# A nanobody against bacteriohemerythrin

The starting design is a 113-residue nanobody that rests its CDR2 loop on a largely hydrophobic, helical patch of bacteriohemerythrin from an uncultured Methanospirillum species. CDR1 touches a loop near the target's N-terminus, and CDR3 reaches both that loop and a helix.

Target: MYKSSIEMPFIVWDDLYNIGVPAIDEQHKQIVSIANRMLEALMQQKATREIPFILREMGTYADTHFRTEEEYMEKAEFPGLEDHKSLHQEFREKVARFQQKLEANDPSLTAELTIFLTTWVTEHFSMIDHQYVPALKAAGLIT

Starting nanobody: DVQLQASGGGSVQAGGSLRLSCVASQNLGRMVSLGWYRQVPGSQRERVALIVLFVTEYAGSVEGRFTISRDNAKNSIYLQMNNLKPEDSAVYYCRAVLRRIYWGQGTQVTVSS

The two are predicted to dock like this:
């Protein structure tokens, strides 16, 4: 049995994930916390109870974070802004679809949400979000 | 730091089976996700199968034919591939995620018609 201990999150924050904008970095930590909450709920067999709250928090994250992130990319004139906005729109569409599955009591919801949220966190930060860092530095928005 | 060693590839006729193995240098129980990906020359690496905790996901093209599994006692991940087709021919890479993404060196699978 590999149940998580109460001291160790499944996804451990790494300082290499930091973009250098405090608001963005805190919002990235927020979605990592949400992902860990999902994984913990799955391990404790509480996923059905927790998913409505997790989806609500994902929506709040999207509303705040994507606006903040797009604003910084816009200020920096990052050439990849429109491609990044498309990824943000895909996230919003996924959350909406998960909400529909929740209302329908769709048995695929738990597995699909787990994979999506874990993949978003573990792949998005290290590969996608760092693409705009050089533009932020060049614009003097971070050091 | 995690090192992954993939093996088990080879040549088979269509309809055949292969079992890929991947041995990790560290305990797999702490990994956030484990998976198998494949790549044909000139194409992007595509996800074949993924495990997050006890949840699995498969590419539609392999669902029902491939099974991903893990053996924590042996620090190993497996991909059982049944009813192989020529379009399954590729280099197969195992993947593990802890704080970073770690890749195995790849193992060639060739399926002849």

Every structure and outcome here is computed, and no binding was measured. Residues are numbered sequentially along each chain, not by an antibody scheme. All changes are in the nanobody, and each mutant is made from, and compared with, the best design so far.

## CDR3 along the helix

What happens to predicted affinity when R95N replaces an arginine that forms a salt bridge with target Glu123?

Prediction: It holds steady, and the starting design stays. Asn95 only grazes target Thr122, while new contacts, nanobody Arg100 with target Asp14 and nanobody Trp103 with target Met127, may offset the lost bridge.

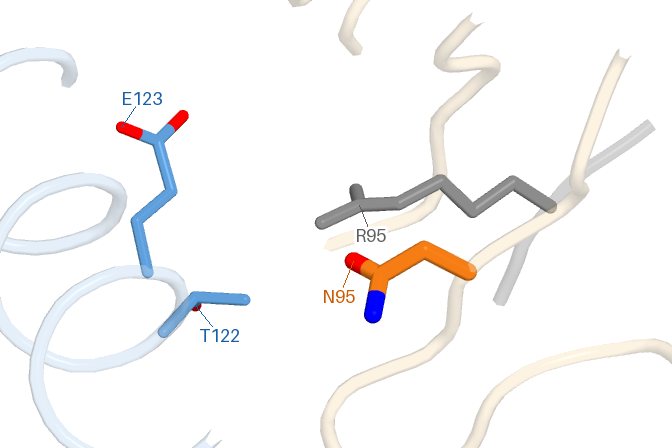
R95N near target Thr122 and Glu123, with the old side chain gray, the new one orange and target residues blue. Each close-up shows one of several predicted models, with close polar atoms joined by dashes; the text goes by what most predictions agree on, which may be fewer bonds.

Does I101V, shortening a side chain that brushes target Thr122 and Met127, make the modelled association less stable?

Prediction: No, stability is about the same. Val101 lightly touches target Thr122 and Ser126, so the missing methyl group probably contributed little.

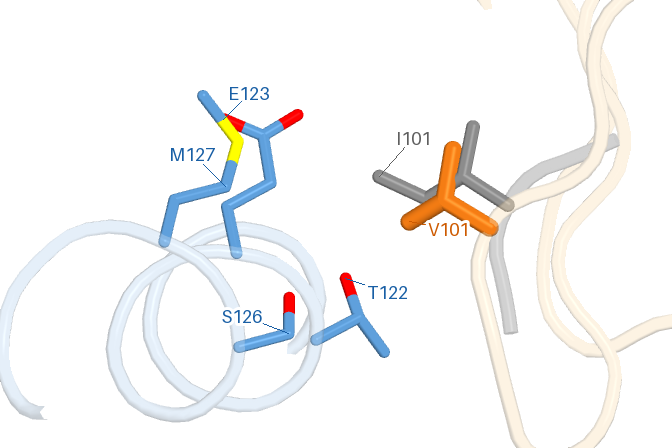
I101V with target Thr122, Glu123, Ser126 and Met127.

## CDR2 on the hydrophobic patch

Would L50Y, at a leucine lying against target Ile115, help or hurt the predicted interaction?

Prediction: Hurt. Tyr50 still meets Ile115, but nanobody Val52 loses target Thr114, and nanobody Leu53 and Phe54 lose target Met43. The bulkier ring may nudge the loop out of place.

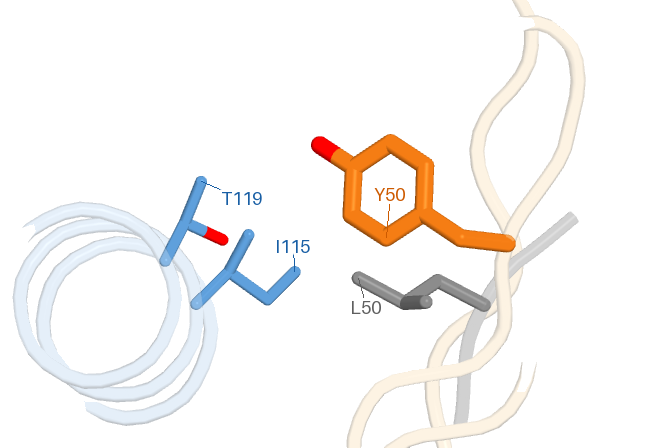
L50Y with target Ile115 and Thr119.

Phe54 of the nanobody covers target Leu42 and Met43, and its Glu57 touches target Ile115. Is F54L with E57L expected to bind better, worse or equally?

Prediction: Much worse. Leu57 keeps Ile115, but Leu54 finds no lasting contact. Losing the aromatic ring is a plausible cause, though the two changes are not separated.

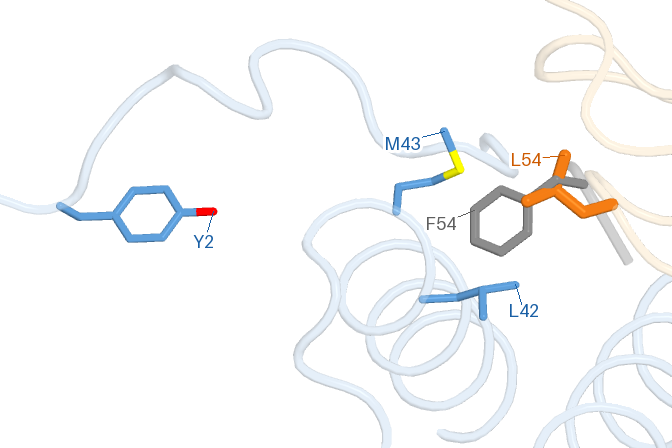
F54L with target Tyr2, Leu42 and Met43.

## The CDR3 and CDR2 loops

How does predicted affinity respond to R99L, where the arginine leans on target Val12 and has a backbone hydrogen bond to target Tyr17?

Prediction: It falls. Leu99 preserves both interactions, so the contacts do not explain the loss.

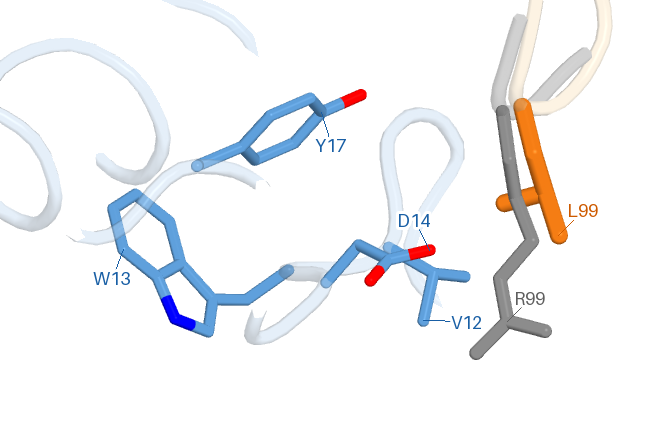
R99L with target Val12, Trp13, Asp14 and Tyr17.

What happens to predicted affinity when L53N replaces a leucine nestled among target Phe10, Leu39, Leu42 and Met43?

Prediction: It falls sharply. Asn53 merely skims target Pro9, Leu39 and Leu42. A polar amide is probably a poor fit for this greasy pocket, which offers little to replace its hydrogen bonds with water.

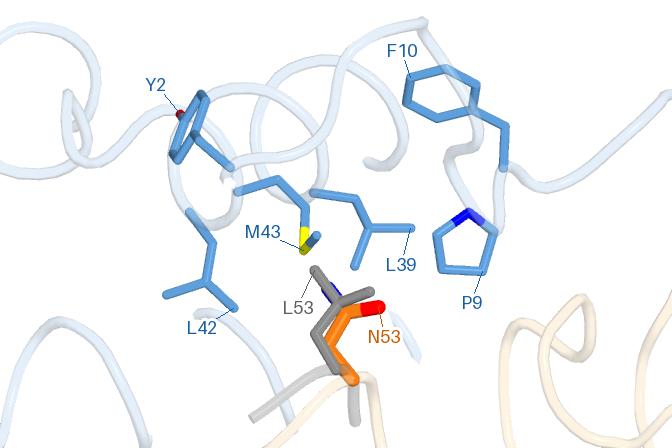
L53N with target Phe10, Leu39, Leu42 and Met43.

Does R95T, at the arginine paired with target Glu123, make the modelled association less stable?

Prediction: No, stability is about the same. Thr95 makes no consistent contact. With asparagine also tolerated, this salt bridge appears dispensable.

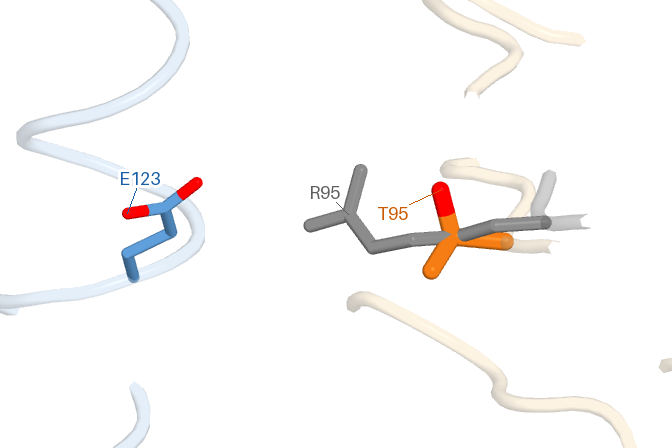
R95T with target Glu123.

## CDR2 around target Ile115

Would V52S, at a valine seated against target Thr114, Ile115 and Thr118, help or hurt the predicted interaction?

Prediction: Hurt, badly. Ser52 barely reaches Ile115, and nanobody Leu53 and Phe54 lose target Met43. Serine seems too small and polar to seat the loop.

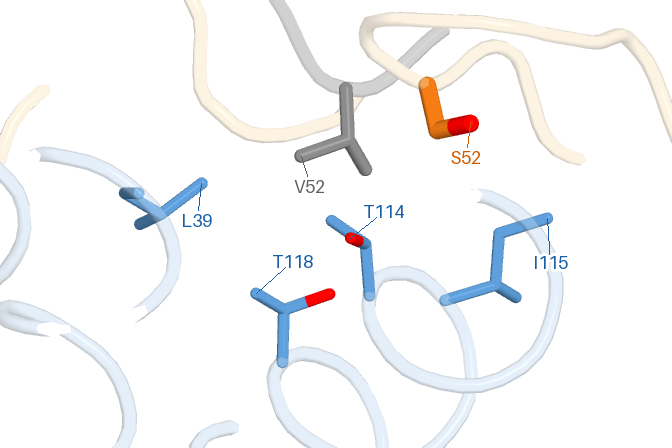
V52S with target Thr114, Ile115 and Thr118.

Nanobody Val55 touches target Ala111 and Ile115, and nanobody Glu57 shares that isoleucine. Is V55P with E57D expected to bind better, worse or equally?

Prediction: About equally, so neither change is kept. Pro55 retains both contacts and adds target Thr114, while Asp57 stays on Ile115. Both positions seem to allow some variation.

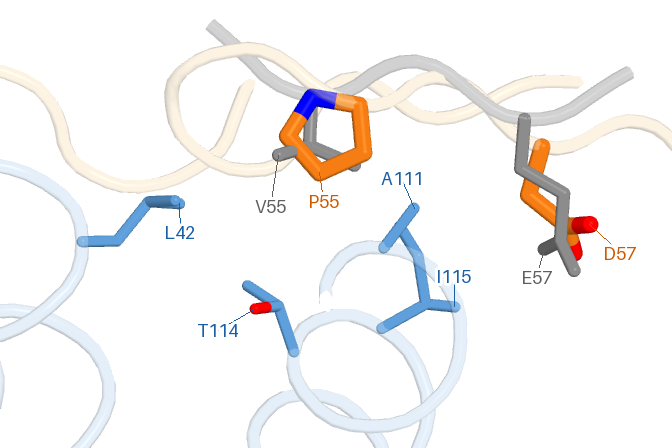
V55P and E57D with target Ala111, Thr114 and Ile115.

How does predicted affinity respond to V52E with F54W, where the valine meets target Thr114, Ile115 and Thr118 and the phenylalanine meets target Leu42 and Met43?

Prediction: It falls. The nanobody shifts, with Glu52 touching Ile115 and hydrogen bonding to Thr118, and Trp54 making no stable contact. Nanobody Gln44 gains a hydrogen bond to target Gln131, but nanobody Leu53 leaves target Leu39 and Met43. The polar gains apparently do not repay the lost packing, and either change could be responsible.

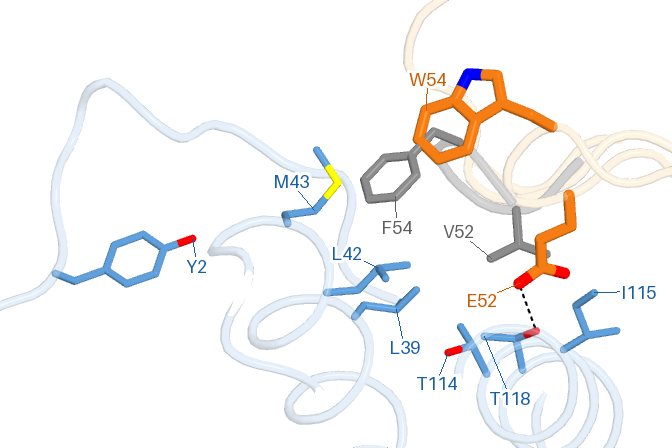
V52E and F54W with target Leu42, Met43, Ile115 and Thr118.

What happens to predicted affinity when V52F replaces that same valine beside target Thr114, Ile115 and Thr118?

Prediction: It falls sharply. No reliable bound arrangement emerges, so contacts cannot be assigned. The ring may be too large for the space.

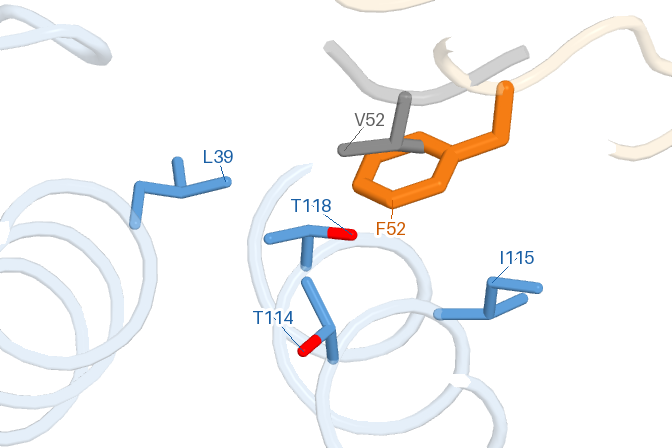
V52F with target Thr114, Ile115 and Thr118.

Does V55L, at the valine touching target Ala111 and Ile115, make the modelled association less stable?

Prediction: No, it becomes more stable, and this mutant is now the best design so far. Leu55 keeps both contacts and reaches target Thr114, which nanobody Val52 gives up. Proline also reached Thr114, in a double mutant that gained nothing, so leucine's larger hydrophobic surface may matter more than that contact alone.

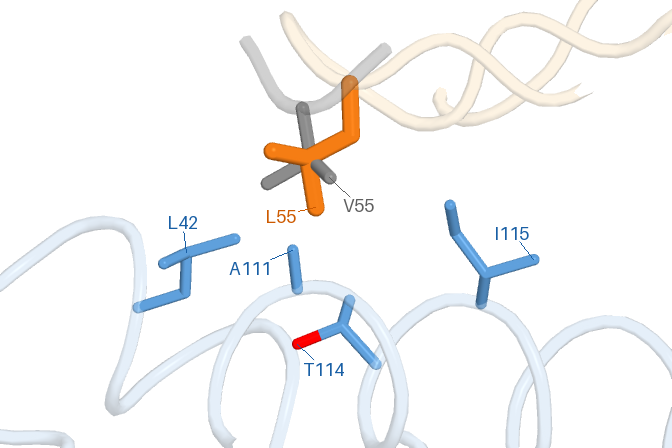
V55L with target Ala111, Thr114 and Ile115.

In this background, nanobody Val52 touches target Ile115 and Thr118, and nanobody Leu53 touches target Leu39 and Met43. Would V52I with L53M help or hurt the predicted interaction?

Prediction: Hurt. Ile52 keeps the valine's partners and Met53 adds target Phe10 and Leu42, but nanobody Leu55 loses Ile115. The contacts give no clear reason for the decline.

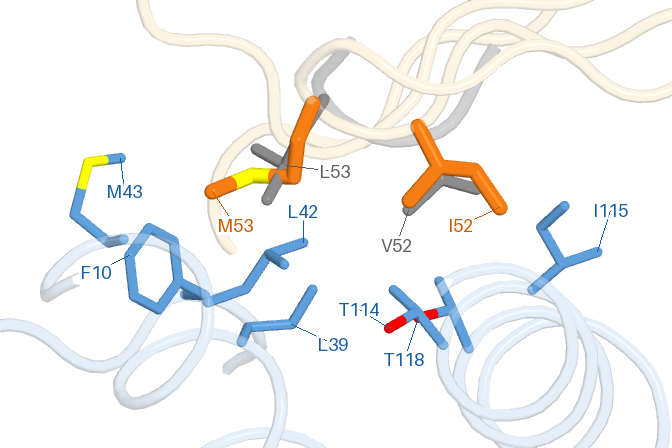
V52I and L53M with target Phe10, Leu39, Met43, Ile115 and Thr118.

## Across the three loops

Nanobody Arg30 in CDR1 has no regular partner, while nanobody Glu57 rests on target Ile115. Is R30E with E57D expected to bind better, worse or equally?

Prediction: Better, and both changes join V55L in the best design so far. Glu30 also lacks a partner, Asp57 stays on Ile115, and nanobody Leu55 loses that isoleucine. These contacts do not explain the gain. The charge reversal may act at a distance, but neither change is tested alone.

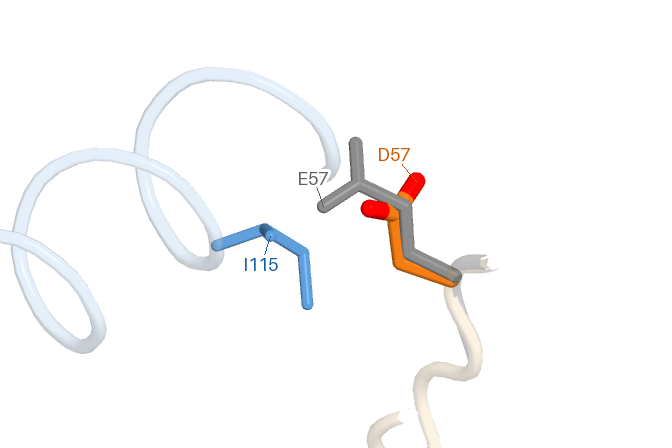
E57D with target Ile115.

How does predicted affinity respond to V97D, at a CDR3 valine pressed against target Thr122?

Prediction: It falls sharply. Asp97 still touches Thr122, but nanobody Arg95 loses its hydrogen bond to that threonine, and nanobody Arg99 loses a backbone bond to target Phe10. Partly burying a charge probably unsettles the loop.

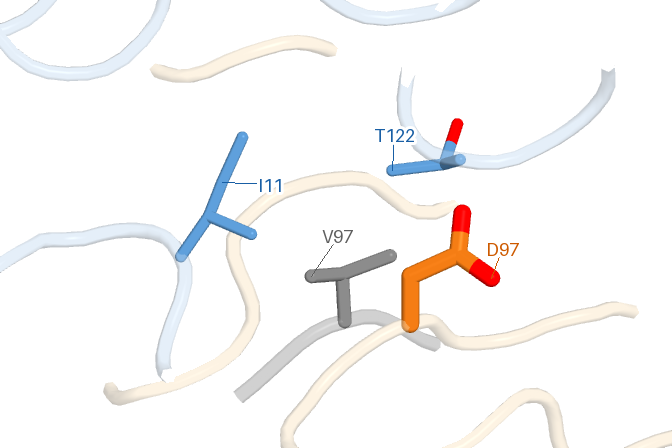
V97D with target Ile11 and Thr122.

What happens to predicted affinity with V52I and V97I, where the first valine meets target Ile115 and Thr118 and the second meets target Thr122?

Prediction: It holds steady, and neither change is kept. Both isoleucines retain the same partners, suggesting room for an extra methyl group. That hints that L53M caused the earlier decline with V52I, although the backgrounds differ.

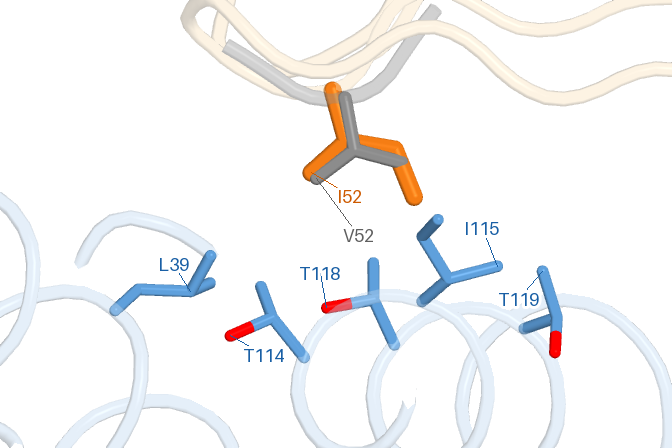
V52I with target Thr114, Ile115 and Thr118.

## The whole interface

The best design overall carries R30E, V55L and E57D. It is predicted to bind far better than the start, with a confidently modelled interface.

Final nanobody: DVQLQASGGGSVQAGGSLRLSCVASQNLGEMVSLGWYRQVPGSQRERVALIVLFLTDYAGSVEGRFTISRDNAKNSIYLQMNNLKPEDSAVYYCRAVLRRIYWGQGTQVTVSS

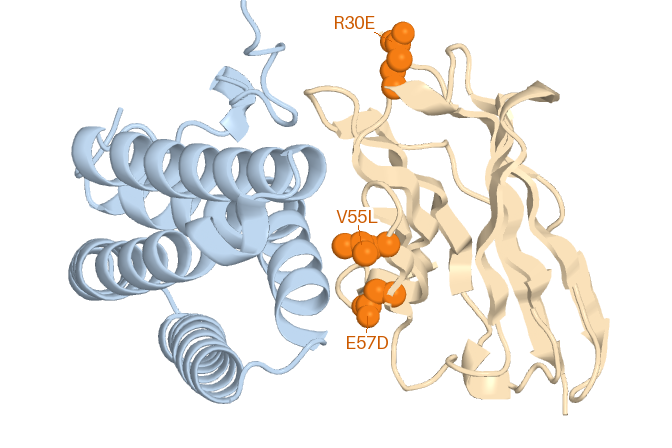
The final complex, with the target pale blue, the nanobody pale orange and side chains that differ from the start as orange spheres.

The predictions favor a closely fitted, hydrophobic CDR2. Nanobody position 52 suits valine, or apparently isoleucine, against target Ile115 and Thr118. Position 53 suits leucine among target Phe10, Leu39 and Met43, and position 55 prefers leucine to valine beside target Ala111 and Thr114. Phenylalanine at 54, over target Leu42 and Met43, looks worth keeping, though it was replaced only in double mutants.

In CDR3, the predictions favor a small hydrophobic side chain at 97 against target Thr122, and arginine over leucine at 99 along the N-terminal loop. Nanobody positions 95 and 101 look more forgiving, while Glu30 and Asp57 are supported only as a pair. The changes to avoid are polar or charged side chains at 52, 53 and 97, and aromatic rings at 50 and 52.